# A nanobody against a bacterial nuclear transport factor 2 family protein

The starting nanobody lies across a strand and a helix of its target, a bacterial protein of the nuclear transport factor 2 family. CDR3 runs along the strand, while framework residues and CDR2 meet the helix.

Target: MGLDEQVRRVADELEIRNLLARLAQMADDGDLNEYVQLFTEDGSWQGPDGGVRRGRADLLAGAQERRASGIQGPNTNTRHVVTTTVIQLAGDTATGRTYYHYYGNTQGVPEQRTMGVYEDEFRRTAQGWKMARRVIQGPPPP

Starting design: QVQLQESGGGLVQAGGSLRLSCAASGSISSIYRMGWYRQAPGKQREFVAISSKKGDFVAGSVKGRFTISRDNAKNTVYLQMNSLEPEDTAVYYCNVLDSRGSYWGQGTQVTVSA

Co-folded model of the target and the binder:
Amino acid sequence: MGLDEQVRRVADELEIRNLLARLAQMADDGDLNEYVQLFTEDGSWQGPDGGVRRGRADLLAGAQERRASGIQGPNTNTRHVVTTTVIQLAGDTATGRTYYHYYGNTQGVPEQRTMGVYEDEFRRTAQGWKMARRVIQGPPPP
Amino acid sequence: QVQLQESGGGLVQAGGSLRLSCAASGSISSIYRMGWYRQAPGKQREFVAISSKKGDFVAGSVKGRFTISRDNAKNTVYLQMNSLEPEDTAVYYCNVLDSRGSYWGQGTQVTVSA
Repeated sequence: MGLDEQVRRVADELEIRNLLARLAQMADDGDLNEYVQLFTEDGSWQGPDGGVRRGRADLLAGAQERRASGIQGPNTNTRHVVTTTVIQLAGDTATGRTYYHYYGNTQGVPEQRTMGVYEDEFRRTAQGWKMARRVIQGPPPP
Repeated sequence: QVQLQESGGGLVQAGGSLRLSCAASGSISSIYRMGWYRQAPGKQREFVAISSKKGDFVAGSVKGRFTISRDNAKNTVYLQMNSLEPEDTAVYYCNVLDSRGSYWGQGTQVTVSA
């Protein structure tokens, strides 16, 4: 593996790790229209209850629902923290396995409400790396 | 495949009421949630209400006027819309979520005249 290829692999992994952080921050605090742009146009999301959403319009509907129910979003006193992550690059695609924490009561003494695993697929696009498929393994928030 | 049958839309004067229903049929696995979204002309589709195992929730803009309910035996969700206002005018869409996918109805038009 030549130096140029090694640099591309490092850059790719860093971009994907930033994407993971942006996904969490946008879901918790950001504009949901910007959130869905972090997915591919055909992107999918499967929640811990097993429900699946496909495509940006459907992903937006799901994110709006989660904001309305109060399990995430501004002023909900909640936070997702992404951490322990393994990325495997394969050209213009990649996979990721990420442990995450979900907290409540974040303006006081934070309470960890759940831990879970993201099983992720990523795709390189003309606009950079995007989430193509996210499967959440873990109990739904209480 | 899941089929959704929406009904109950129409024209109503401001202050009036409508009740929407959405029945899910076909190859149904366990339904995790059912809900309503709406889209006014030139606007983005927006959340209205959801019914799930964790409870029922309505958007703040319609809280106190709209009530969601669900009949699990019939796989049917209802949206009771009271004190309707002209800004409630939109196409209302049923959304059903199960383990295989997300299903959207064709929409039913609700028009609230001044």

Numbering is sequential along each chain, not an antibody scheme, and residues are the binder's unless marked as the target's. All structures and changes in binding here are predictions, not measurements.

On the strand, Y32 and L97 rest against the target's G50–R53 stretch. N95 hydrogen-bonds to target R53, and S102 to target D58 and, backbone to backbone, V52. On the helix, Y37, F47, I50, F57 and W104 cover target A61, Q64, E65, A68 and S69, while R33 forms a salt bridge with target E65.

## CDR2 and CDR3

Q: Round 1 introduces F57R in CDR2 and D98Y in CDR3. What happens?

A: The variant scores far below the starting design and is dropped. F57 lay against target S69, and D98 grazed target G50–V52. The mutant cannot be placed reliably, so neither the new charge nor the new ring can be singled out.

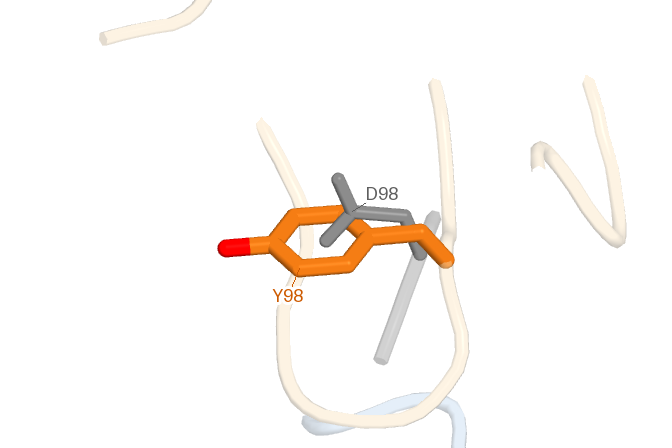
D98Y laid onto the earlier pose with no target residue close enough to draw; close-ups show old side chains in gray, new ones in orange and target residues in blue. These views use one predicted model apiece and draw its polar contacts as dashes; only those that persist from model to model count as bonds in the text.

Q: How do K54R in CDR2 and D98G in CDR3 fare?

A: They are predicted to improve binding, and both are kept. K54 brushed target P140, whereas R54 lightly reaches target S69, I71, P141 and P142. G98 stays near target G50–V52. Arginine's broader tip or the loss of an acid may help, but these faint contacts do not settle it.

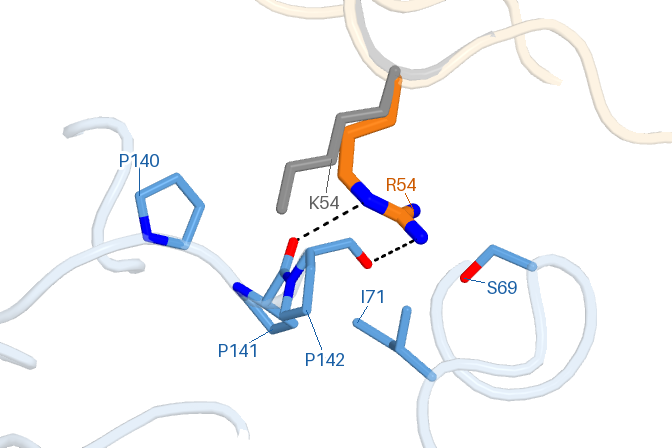
K54R with target S69, I71 and P140–P142.

Q: What comes of N95S and G98L, both in CDR3?

A: The pair scores far below the best design so far and is discarded. No dependable pose emerges. Serine may be too short for N95's hydrogen bond to target R53, or leucine may crowd the loop beside the strand.

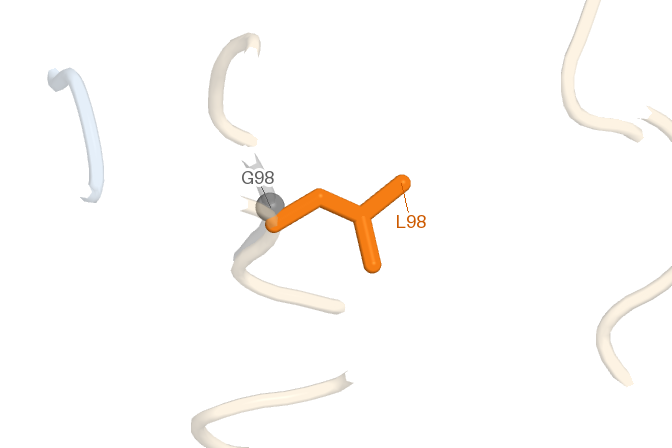
G98L, with no target residue near enough to draw.

Q: Round 4 pairs F57I in CDR2 with S102H in CDR3. What is the result?

A: Binding is predicted to be severely impaired, and neither is kept. In the best design so far, S102 hydrogen-bonds to target R53 and D58 and pairs with the V52 backbone. Histidine may not fit there, but the pose is uncertain and F57's contact with target S69 is also at stake.

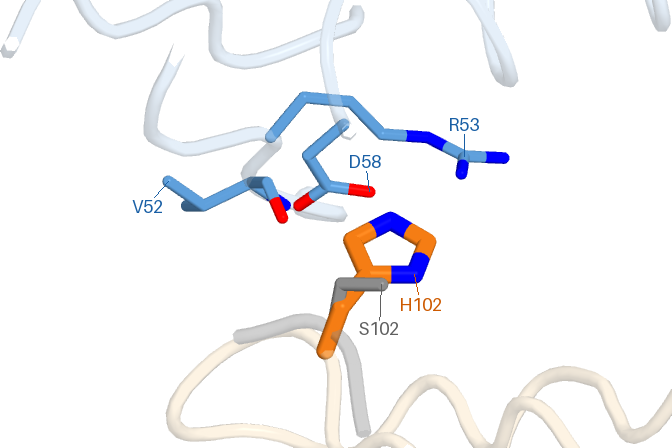
S102H with target V52, R53 and D58.

Q: And R54E with S102W?

A: This variant also scores far below the best design so far and is set aside. One mutation reverses the charge near the target's terminal prolines, and the other puts a large ring in serine's polar niche. Without a trustworthy pose, either could be responsible.

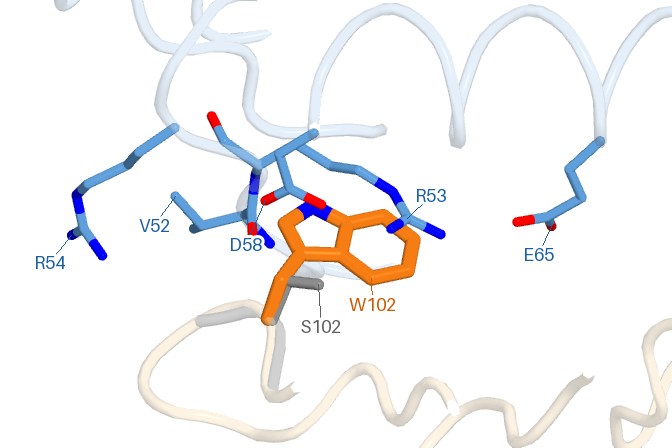
S102W laid onto the earlier pose, with target V52, R53, R54, D58 and E65.

Q: What does S102N do alone?

A: It is predicted to impair binding sharply, so serine stays. Asparagine can hydrogen-bond, yet the model no longer settles on a pose. Polarity is evidently not enough: the space beside target V52, R53 and D58 probably needs a small side chain.

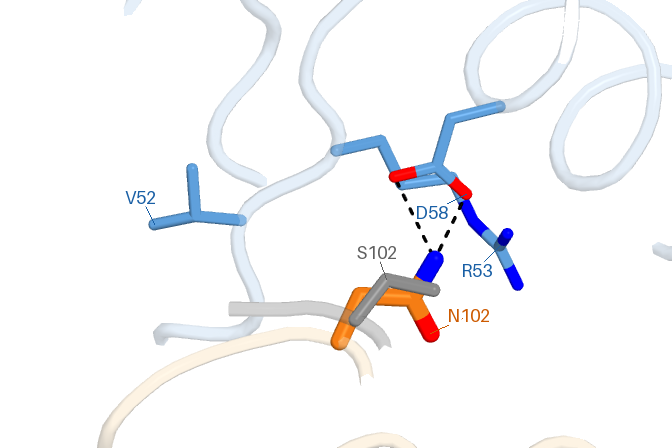
S102N with target V52, R53 and D58.

Q: What about R54G alone?

A: It scores far below the best design so far, and arginine remains. Glycine makes no lasting target contact, the nanobody shifts, and F47 loses its contact with target E65. Despite its light touch, R54 may help hold the whole binder in position.

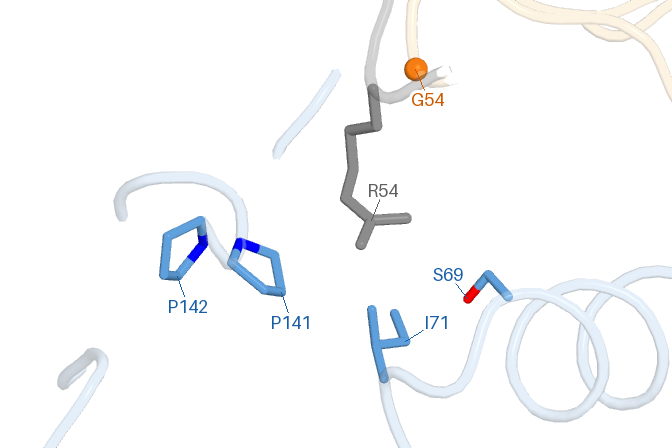
R54G with target S69, I71, P141 and P142.

Q: Round 8 makes S99Y and S102E in CDR3. How does it compare?

A: A large loss of binding is predicted, and both are dropped. S99 only skimmed target G50, while glutamate at 102 would bring extra length and a like charge toward target D58. That makes S102E the likelier cause, although no reliable pose confirms it.

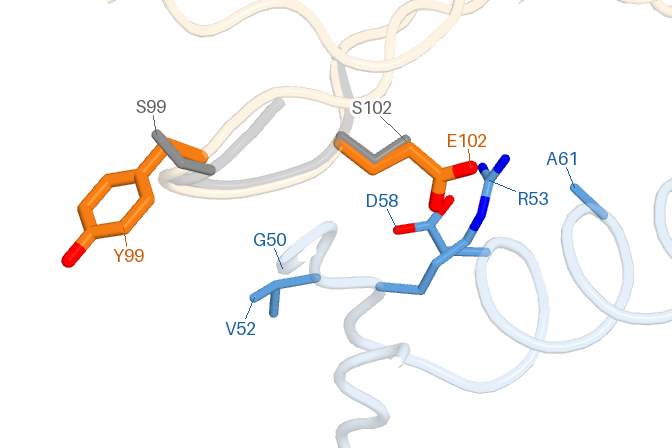
S102E and S99Y laid onto the earlier pose, with target G50, V52, R53, D58 and A61.

Q: What follows from F57V and S99R?

A: The design scores far above the best design so far, and both are carried forward. V57 sits against target A68 as well as S69. R99 lightly touches target V52 in addition to G50, and G98 gains a backbone hydrogen bond with target V52. A compact side chain on the helix may let CDR3 settle along the strand, but the two mutations cannot be credited separately.

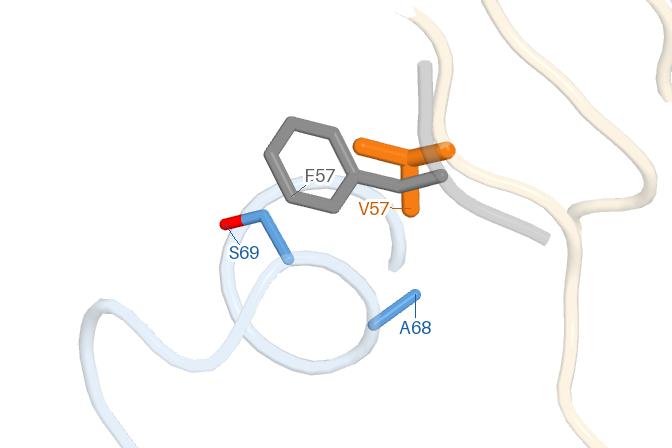
F57V with target A68 and S69.

## The target strand and its neighbours

Q: Round 10 combines N95S and G101D in CDR3. What is the effect?

A: They are predicted to impair binding and are not kept. G101 only grazed target V52, and D101 now forms a salt bridge with target R54. However, S95 loses the hydrogen bond to target R53. That loss may outweigh the gain, though neither mutation is tested alone.

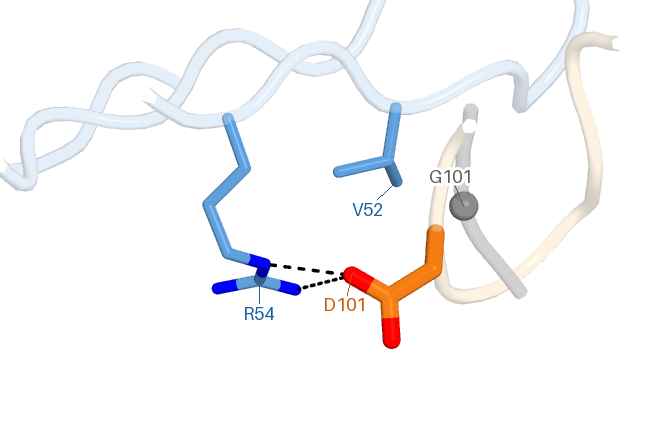
G101D with target V52 and R54.

Q: How does Y32L in CDR1 fare?

A: It scores above the best design so far and is adopted. Y32 lay against target D49, G50 and G51. Leucine keeps only the D49 contact, and R99 now rests on target G50. The smaller side chain may make room for that arginine.

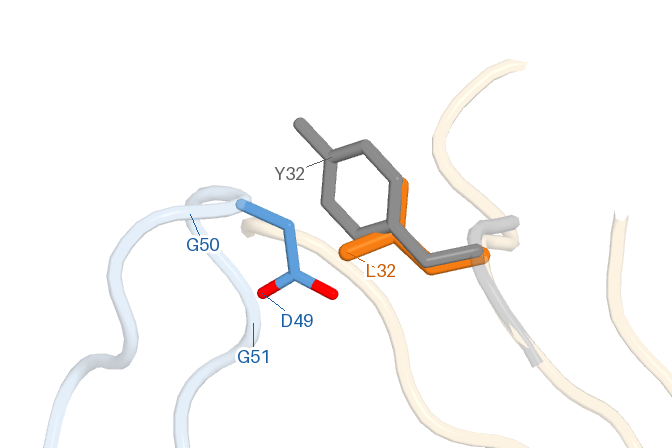
Y32L with target D49, G50 and G51.

Q: What does S102E do alone in this design?

A: Predicted binding is heavily impaired, with no credible pose, so serine is retained. Replacing the hydroxyl that bonds to target R53 and D58 is sufficient for the loss. Repulsion from D58 may contribute, but crowding would also explain the neutral S102N.

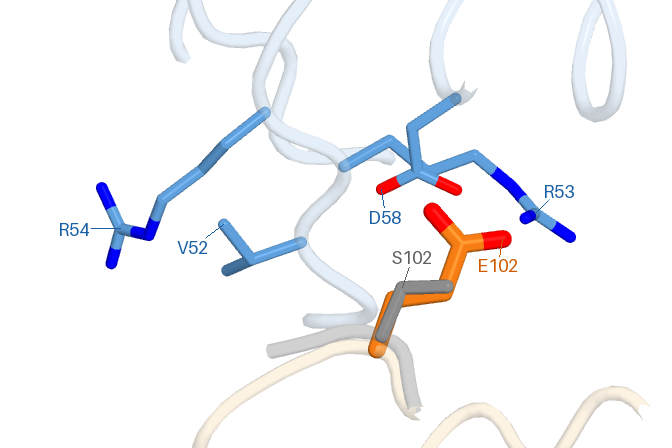
S102E laid onto the earlier pose, with target V52, R53, R54 and D58.

## The target's helix, strand and tail

Q: Round 13 tries V57I and G98S. What changes?

A: The variant scores about level with the best design so far, which stands. I57 meets target A68 and S69 as valine did, and S98 keeps the backbone bond to target V52, which needs no particular side chain. Isoleucine's tolerance here points toward S102H as the problem in round 4.

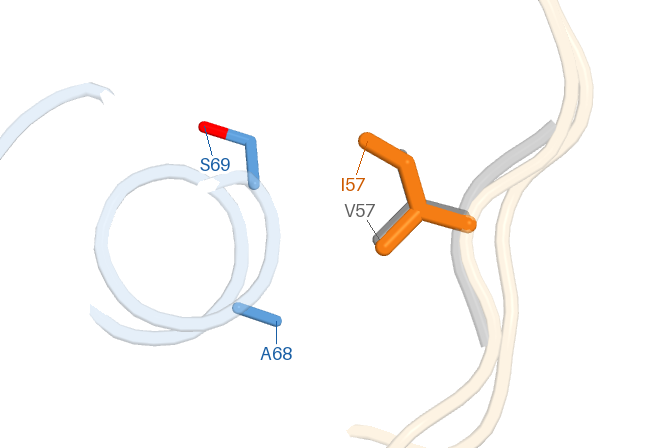
V57I with target A68 and S69.

Q: What about L97P with G98S?

A: Predicted binding is essentially unchanged, and neither is adopted. L97 lay along target G51–R53, whereas proline just brushes R53. S98 again preserves the backbone bond to target V52. The contacts do not explain why losing leucine's coverage costs so little.

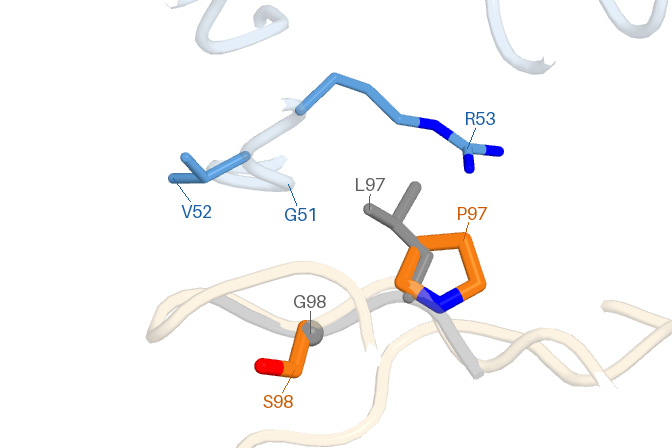
L97P and G98S with target G51, V52 and R53.

Q: Round 15 joins R54G with S102A. How does it score?

A: It falls far below the best design so far and is discarded. Glycine loses the hydrogen bond that R54 now makes to the target's P141 backbone. A102 still pairs with target V52 but has no hydroxyl for R53 and D58. R33 also loses its close fit against target E65, and F47 its hold on target Q64. R54G was costly alone in round 7, so alanine's share is unknown.

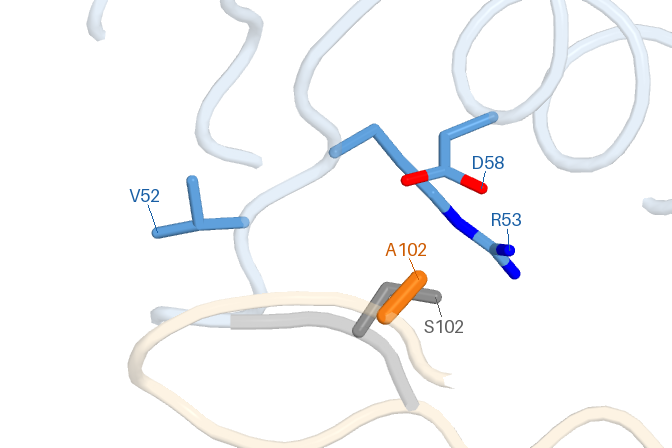
S102A with target V52, R53 and D58.

## What this target wants

The best design overall comes from round 11 and carries Y32L, K54R, F57V, D98G and S99R. It scores far above the start, with a confidently modelled interface.

Final design: QVQLQESGGGLVQAGGSLRLSCAASGSISSILRMGWYRQAPGKQREFVAISSKRGDVVAGSVKGRFTISRDNAKNTVYLQMNSLEPEDTAVYYCNVLGRRGSYWGQGTQVTVSA

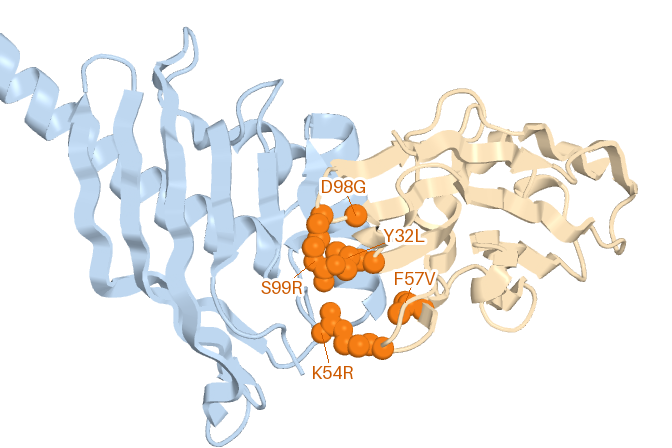
The final complex, with the target pale blue, the binder pale orange and side chains that differ from the start as orange spheres.

Along the strand, the predictions favor backbone pairing of positions 98 and 102 with target V52. Position 102 is best as serine, small and able to bond to target R53 and D58, and 98 accepts glycine or serine. Near target D49 and G50, they favor leucine over tyrosine at 32, alongside R99. N95 seems worth keeping for target R53, while 97 appears more forgiving.

Along the helix, they favor valine or isoleucine at 57 against target A68 and S69, with arginine at 54 reaching the tail's P141. R33's salt bridges to target D49 and E65, and the contacts of Y37, Q44, R45, F47, I50 and W104, complete the modelled interface, though these positions are never varied.

The predictions argue against larger side chains at 102 and glycine at 54. Bulky residues at 98 also look risky, but they appear only alongside other mutations.